Antibody Fv design against the Flavobacteriaceae chaperone modulator CbpM

Target, CbpM: MTTSYNIKVSTFCNSHGIATSLLDSLVEYELVHIEVIESEPYLAQEELPKVEKLIRLHQDMGINPEGIQAIDHLLNRVIDLQKEVHNLKSRLNRYDS

Starting heavy (HC) and light (LC) chains, each numbered sequentially: VH: EVKLVESGEGLVKPGGSLKLSCAASGFTFLIHSMSWVRQTPEKRLDWVAYIWPLSGTAYYADTVKGRFTISRDNARNTLYLQMSSLKSEDTAMYYCTRIRFLGNQIVFDVWGTGTTVTVSS VL: DIVMTQSQKFMSTSVGDRVSVTCKASQNIGNNVAWYQQKSGQSPKVVIYSASNRYSGVPDRFTGSGSGTDFTLTISNVQSEDLAEYFCHQRNGYIFTFGGGTKLEIK

In silico complex, binder last:
Amino acid sequence: MTTSYNIKVSTFCNSHGIATSLLDSLVEYELVHIEVIESEPYLAQEELPKVEKLIRLHQDMGINPEGIQAIDHLLNRVIDLQKEVHNLKSRLNRYDS
Amino acid sequence: EVKLVESGEGLVKPGGSLKLSCAASGFTFLIHSMSWVRQTPEKRLDWVAYIWPLSGTAYYADTVKGRFTISRDNARNTLYLQMSSLKSEDTAMYYCTRIRFLGNQIVFDVWGTGTTVTVSS
Amino acid sequence: DIVMTQSQKFMSTSVGDRVSVTCKASQNIGNNVAWYQQKSGQSPKVVIYSASNRYSGVPDRFTGSGSGTDFTLTISNVQSEDLAEYFCHQRNGYIFTFGGGTKLEIK
């Protein structure tokens, strides 16, 4: 299914001033998913916030792609734990009456 | 089915040139790194070259640097190896390979059937 | 370049035995080793990565071990289909080297 919200990889890399090789690394580590439309690579609009965050880890903090992979794993675990805390708090609120 | 099929086999004289091709199917070619690995008549495996999918950044074994060029056509799902200034020690079966990252490790997870290059006088 | 040495070129064993193929790196490479199996007339296939992790579809009888410079592929309960040549492989960035190979014969 084609979406009008995709951005070409070349356009994205130019607008963010990054080497395409950085995106190659993120894709190879399965941190970012690429849509292929008519033999051209695109980033889906819903991927952009994550990709931009990962790029900032590299550009602003000097973290290499291997470190970015470790950070992404840890962030996903934090998100999962936050959801569990939310769920537990919701169950406890049933006793506050 | 994931598949890699090499072509371009040949018998060439020292100093000659040859271009190998590899047709890829069954996976999204343009997002995978690709590589060439060769196997000598003595059955030794030698890595030859590596190319990133989007940037086309390439790396070469010291033994082929300056003589071989790896390239890819993502629109045609095809990997190439342009060989020039061929030497007798370049005689080998050349395999097209797909790269897979497993955490911080890199392996050649898919291999073609190979194509033979013979360099002799 | 990092040299990977497999000192045994040939090894013989019998079905049901335990055999170990060794590989030595010229410098410390941590666990950055993979093992490939090549049966006669076929292309190589990866069986172990990161020194000790089995690749998908590889039987439990294949185990990898070692770190630093000394690595071992062990095949327990050897089966006739394990007749193959075995290669170790290392990665340093995007540069790769293989061991010379060890041919396993099943009597």
């Amino acid at each position: 299914m084609t979406t009008s919200y995709n951005i070409k990889v070349s356009t994205f890399c130019n607008s963010h001033g990054i080497a395409t090789s950085l995106l190659d690394s993120l894709v190879e580590y399965e941190l970012v998913h690429i849509e292929v439309i008519e033999s051209e690579p695109y980033l889906a609009q819903e991927e952009l916030p994550k990709v931009e965050k990962l790029i900032r880890l590299h550009q602003d903090m000097g973290i290499n792609p291997e470190g970015i992979q470790a950070i992404d794993h840890l962030l996903n675990r934090v998100i999962d734990l936050q959801k569990e805390v939310h769920n537990l708090k919701s169950r406890l609120n049933r006793y506050d009456s | 089915e994931v598949k890699l099929v090499e072509s371009g086999e040949g018998l060439v004289k020292p100093g000659g040139s040859l271009k190998l091709s590899c047709a890829a199917s069954g996976f999204t070619f343009l997002i995978h790194s690709m590589s060439w690995v060769r196997q000598t008549p003595e059955k030794r495996l030698d890595w030859v070259a590596y190319i990133w999918p989007l940037s086309g950044t390439a790396y070469y074994a010291d033994t082929v640097k300056g003589r071989f060029t790896i390239s890819r056509d993502n629109a045609r799902n095809t990997l190439y190896l342009q060989m020039s200034s061929l030497k007798s020690e370049d005689t080998a079966m050349y395999y097209c390979t797909r790269i897979r990252f497993l955490g911080n490790q890199i392996v050649f997870d898919v291999w073609g059937t190979g194509t033979t290059v013979t360099v002799s006088s | 370049d990092i040299v990977m040495t497999q000192s045994q070129k040939f090894m013989s064993t019998s079905v049901g035995d335990r055999v170990s193929v060794t590989c030595k790196a010229s410098q410390n490479i941590g666990n950055n080793v993979a093992w490939y199996q090549q049966k006669s007339g076929q292309s190589p296939k990866v069986v172990i990565y990161s020194a000790s992790n089995r690749y998908s579809g590889v039987p439990d009888r294949f185990t990898g071990s070692g770190s630093g410079t000394d690595f071992t592929l062990t095949i327990s309960n050897v089966q006739s289909e394990d007749l193959a040549e075995y290669f170790c492989h290392q990665r340093n960035g995007y540069i790769f080297t293989f061991g010379g190979g060890t041919k396993l014969e099943i009597k």

All structures and effects on binding here came from prediction and should be read as plausible estimates, not measurements.

Round 1. HC T28I and HC T57D replaced threonines that grazed target V36 and S21, respectively. The binder with these mutations was predicted to underperform the starting design, which remained the running best. It had no reliable pose, so contacts could not explain the loss, though an added carboxylate may have been unwelcome near this acidic surface.

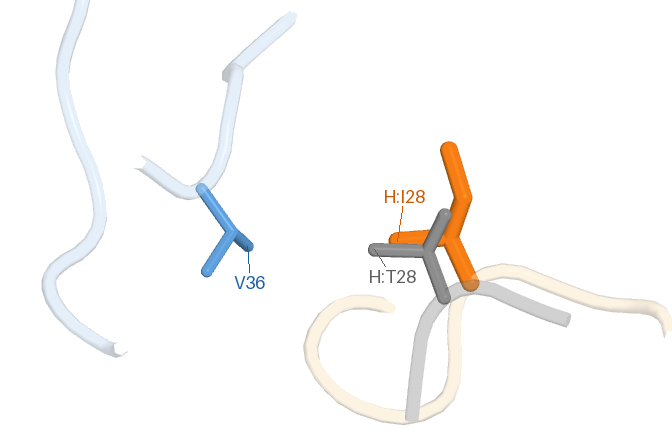
HC T28I beside target V36, with the old side chain gray, the new one orange and target residues blue. Dashes in these pictures mark polar contacts in a single prediction; some don't hold up in repeat predictions, and the text doesn't count them.

Round 2. HC L30T and HC L54S exchanged leucines for small polar residues. HC L30 had rested against target V36, S39 and P41, while HC L54 lay against D24 and P41 and made a backbone hydrogen bond to D24. The pair weakened the predicted interaction and was dropped. The variant could not be placed confidently; losing nonpolar cover around target P41 was a plausible cause.

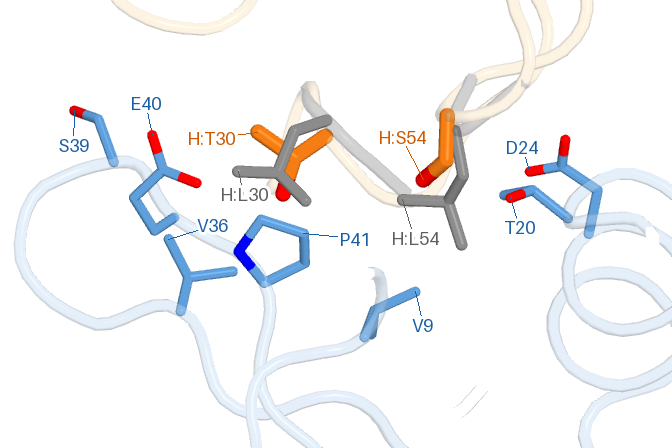
HC L30T and L54S, overlaid on the earlier pose, with target D24, V36, S39 and P41.

Round 3. The mutations were HC W52F, whose tryptophan packed against target S21 and D24, and HC G103K, whose glycine brushed target Y29 and Q69. The modelled hold on the target tightened, and this became the running best. HC F52 kept the same partners, and HC K103 made no steady contact. Elsewhere, HC Y50 gained a hydrogen bond to target E28 and HC F101 reached Q69, while HC S33 lost its backbone bond to E28. The smaller ring may have let its neighbors settle, or the lysine may have complemented the target's negative charge from a distance.

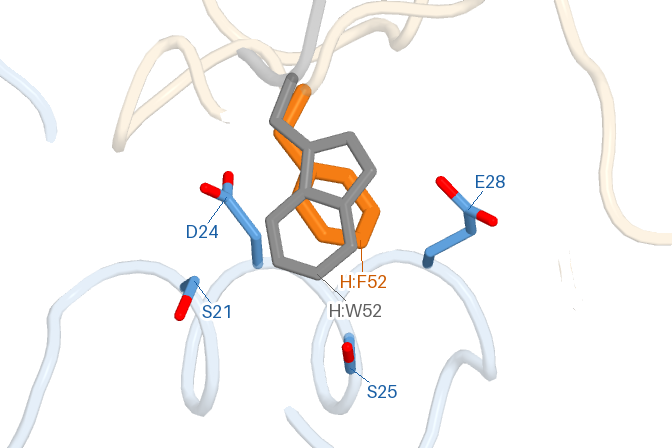
HC W52F with target S21, D24, S25 and E28.

Round 4. HC S55E replaced a serine that sat against target T20 and S21 and hydrogen-bonded to D24 through both backbone and side chain. HC T57N altered a marginal contact with target S21. This binder was predicted to fall far short of the running best and was discarded. No credible pose emerged. Glutamate would have put a negative charge where a hydroxyl had bonded to target D24, making it the likelier culprit.

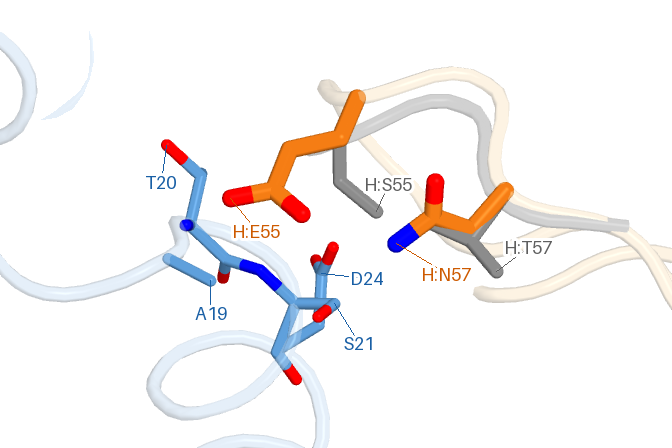
HC S55E and T57N, overlaid on the earlier pose, with target T20, S21 and D24.

Round 5. HC F52M removed the ring lying against target S21 and D24, and HC N104R lengthened a residue that skimmed target Q69. Together they weakened the computed interaction and were not kept. HC R104 hydrogen-bonded to target Q69, but HC M52 touched only D24, and packing was lost between HC L54 and target L23 and between HC F101 and Q69. Flexible methionine probably supported the interface less well than a flat ring.

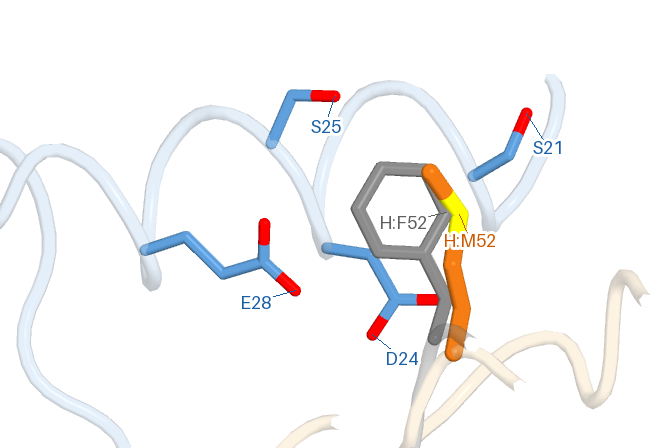
HC F52M with target S21, D24, S25 and E28.

Round 6. HC P53R replaced a proline resting on target D24, and HC F101V shrank a side chain spanning target E28, Y29 and Q69. The predicted hold became much looser, so the running best stood. The pose was unresolved. Removing proline may have relaxed CDR-H2, and valine was probably too short to cover the phenylalanine's patch.

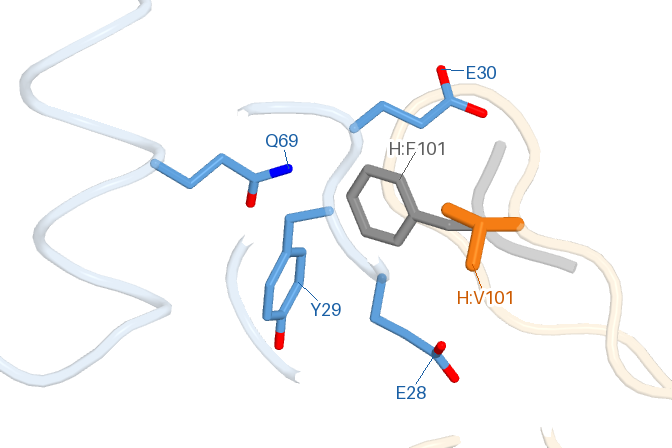
HC F101V with target E28, Y29, E30 and Q69.

Round 7. HC F52G removed the side chain facing target S21 and D24. HC L54I reshaped a leucine that by then packed against target L23, D24, I34 and P41, alongside its backbone bond to D24. The binder was predicted to underperform the running best by a wide margin and was set aside. No dependable pose was found. Glycine presumably left a gap, and isoleucine's branching near the backbone may have fitted poorly.

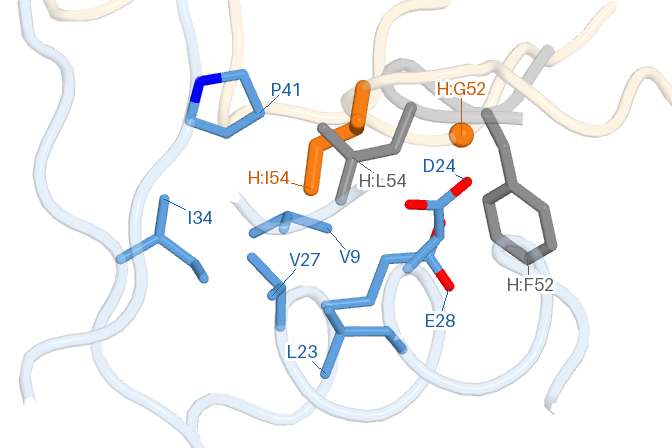
HC F52G and L54I with target L23, D24, I34 and P41.

Round 8. HC F52R put a charge in place of the ring against target S21 and D24, while HC S55A removed the hydroxyl bonded to D24. The pair greatly weakened the modelled interaction and was rejected. The binder's placement was uncertain, but any attraction between arginine and the acidic target apparently failed to make up for the ring and hydroxyl.

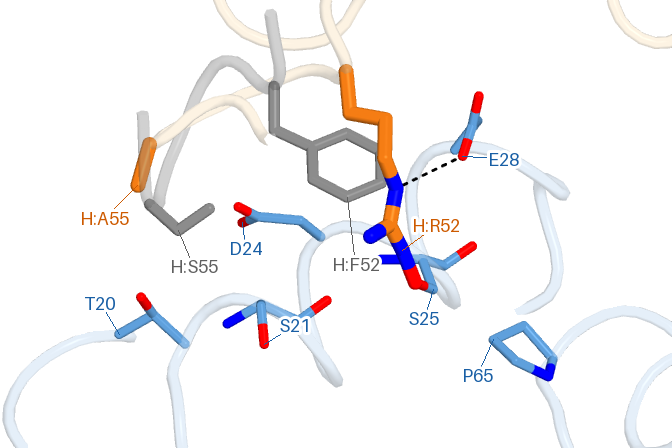
HC F52R and S55A with target T20, S21, D24 and E28.

Round 9. HC L30Q changed the leucine against target V36, S39 and P41, and LC V33L changed a residue with no steady target contact. The predicted hold was tighter, and both mutations entered the running best. HC Q30 kept only the V36 contact, and LC L33 stayed off the target, so contacts did not explain the gain. Leucine was evidently dispensable at HC 30, which pointed toward HC L54S as the costlier mutation in round 2.

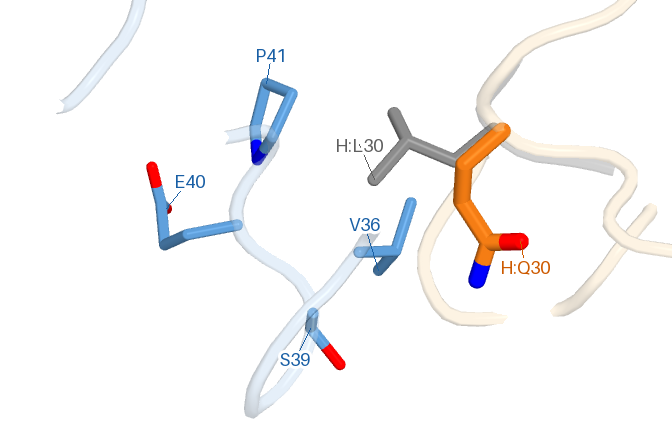
HC L30Q with target V36, S39, E40 and P41.

Round 10. HC F101L replaced the ring against target E28, Y29 and Q69, and HC V107I enlarged a residue without steady target contact. This binder was predicted to trail the running best and was dropped. HC L101 retained only target Y29, and HC I107 made no lasting contact. As in round 6, an aliphatic side chain seemed to lack the ring's breadth.

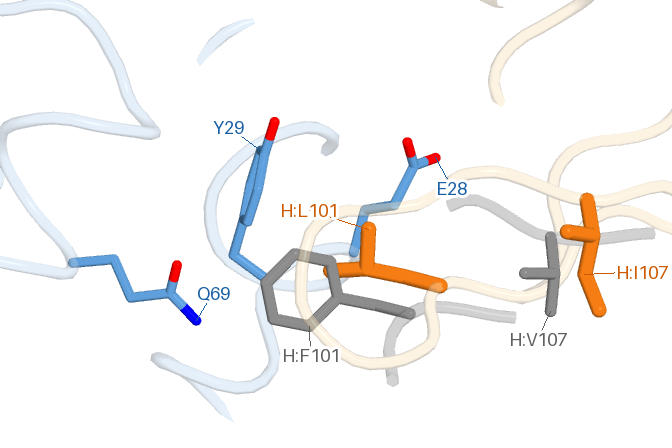
HC F101L and V107I with target E28, Y29 and Q69.

Round 11. HC P53L replaced the proline on target D24, and HC I99N made a residue grazing target E28 polar. The computed interaction weakened sharply, and neither was kept. HC L53 touched target D24 and V27 and formed a backbone hydrogen bond to D24, while HC L54 gained T20; HC N99 lost touch with the target. The added contacts did not account for the decline, which may have reflected a less rigid CDR-H2 or lost nonpolar support in CDR-H3.

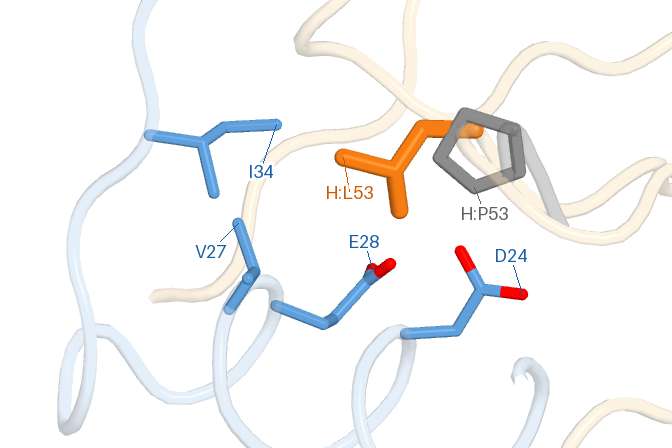
HC P53L with target D24, V27, E28 and I34.

Round 12. HC L54R placed a charge at the leucine contacting target L23, D24, I34 and P41, and HC N104H changed a slight contact with target Q69. The expected hold was far looser, leaving the running best unchanged. There was no trustworthy pose. Arginine likely suited this largely nonpolar patch badly, even with target D24 nearby.

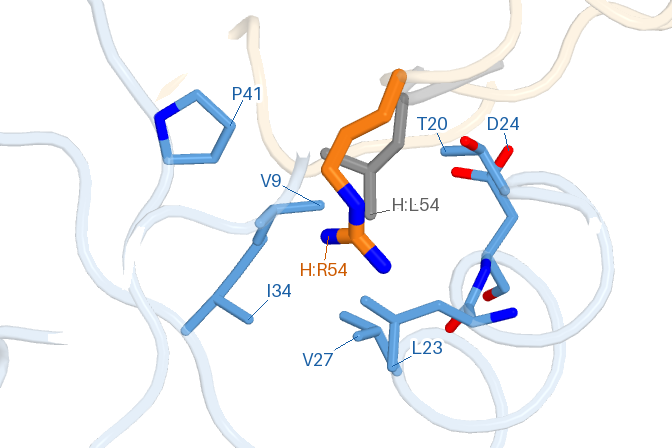
HC L54R, overlaid on the earlier pose, with target L23, D24, I34 and P41.

Round 13. HC F52V shortened the side chain against target S21 and D24, and HC N104L removed the amide near target Q69. The binder was predicted to lag far behind the running best and was discarded. Its pose was uncertain, but the result fitted the other nonaromatic replacements at HC 52, suggesting that hydrophobicity alone was insufficient there.

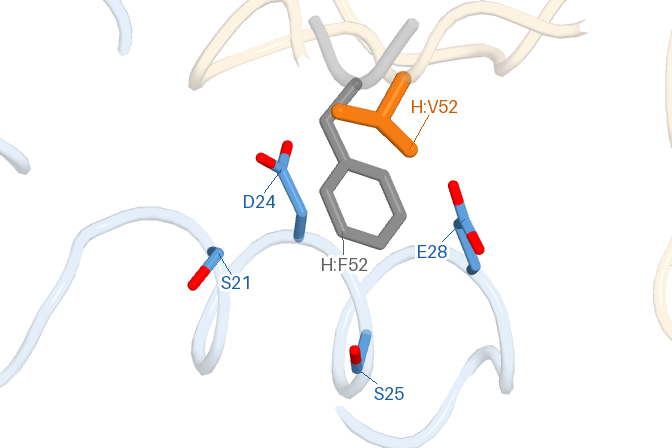
HC F52V with target S21, D24, S25 and E28.

Round 14. HC I31T altered an isoleucine packed against target I34, and HC L54G removed the side chain covering target L23, D24, I34 and P41. The pair severely weakened the predicted interaction and was not retained. No firm pose resulted; both mutations probably took nonpolar surface away from target I34.

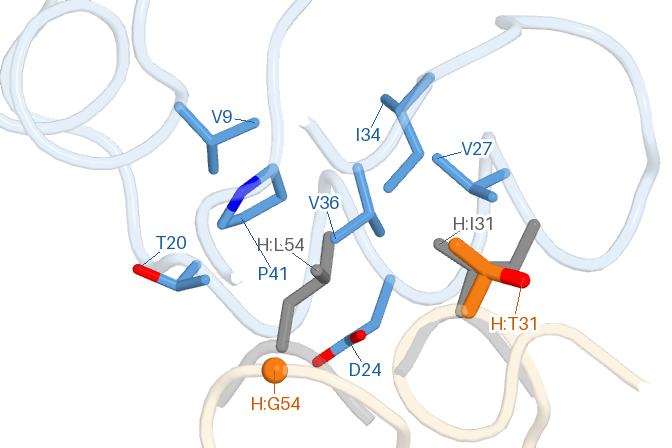
HC I31T and L54G, overlaid on the earlier pose, with target D24, I34, V36 and P41.

Round 15. HC H32A and LC Y55A trimmed rings that had no steady target contact. The modelled hold tightened, and both were carried forward. Neither alanine touched the target, but HC I106 gained packing against target E28 as HC F101 lost it. LC R91 traded its hydrogen bond to target Y29 and salt bridge to E66 for a salt bridge to E28, and LC Y94 gained a hydrogen bond to S25. Removing bulk may have let the loops reseat around target E28.

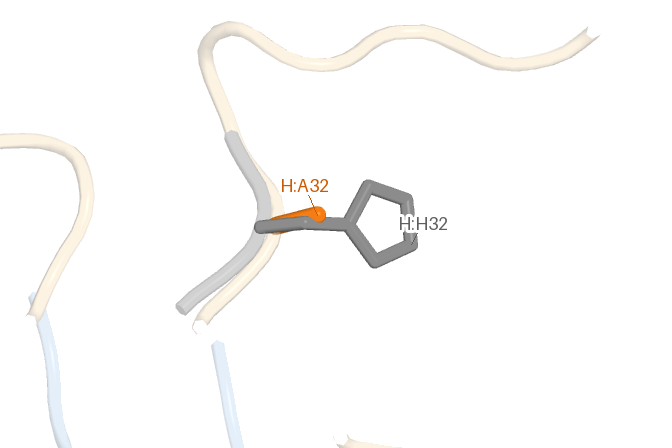
HC H32A, with no target residue close enough to be drawn.

The round 15 design was the best overall, carrying HC L30Q, H32A, W52F and G103K with LC V33L and Y55A. It was predicted to bind far better than the start, with moderate confidence in its interface.

Final sequences: VH: EVKLVESGEGLVKPGGSLKLSCAASGFTFQIASMSWVRQTPEKRLDWVAYIFPLSGTAYYADTVKGRFTISRDNARNTLYLQMSSLKSEDTAMYYCTRIRFLKNQIVFDVWGTGTTVTVSS VL: DIVMTQSQKFMSTSVGDRVSVTCKASQNIGNNLAWYQQKSGQSPKVVIYSASNRASGVPDRFTGSGSGTDFTLTISNVQSEDLAEYFCHQRNGYIFTFGGGTKLEIK

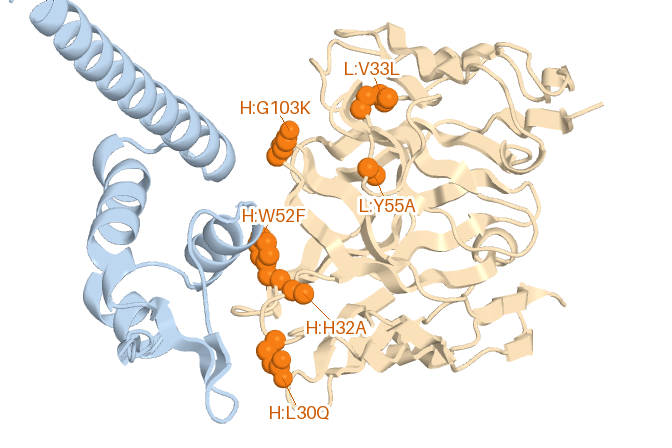
The final complex, with the target pale blue, the binder pale orange and side chains that differ from the start shown as orange spheres.

Because mutations came in pairs, preferences at single positions remained inferences. The predictions favored a CDR-H2 fitted around target D24: an aromatic ring at HC 52, proline at HC 53, leucine at HC 54 against target L23 and P41, and serine at HC 55 to hydrogen-bond with D24. At target E28 they favored hydrogen-bond donors at HC S33 and Y50, a positive charge at LC R91, and nonpolar packing from HC I99 and I106. The interface also drew on the HC F101 ring against target Y29 and Q69, nonpolar HC I31 against I34, and the LC Y94 hydrogen bond to S25.

The predictions disfavored variants that lost the ring at HC 52 or 101, replaced HC P53, L54 or S55, or added an acidic residue to CDR-H2. Arginine at HC 52, 53 or 54 brought no predicted gain despite the nearby target D24. The favored changes instead left the D24 contacts intact and each included a mutation outside the direct interface.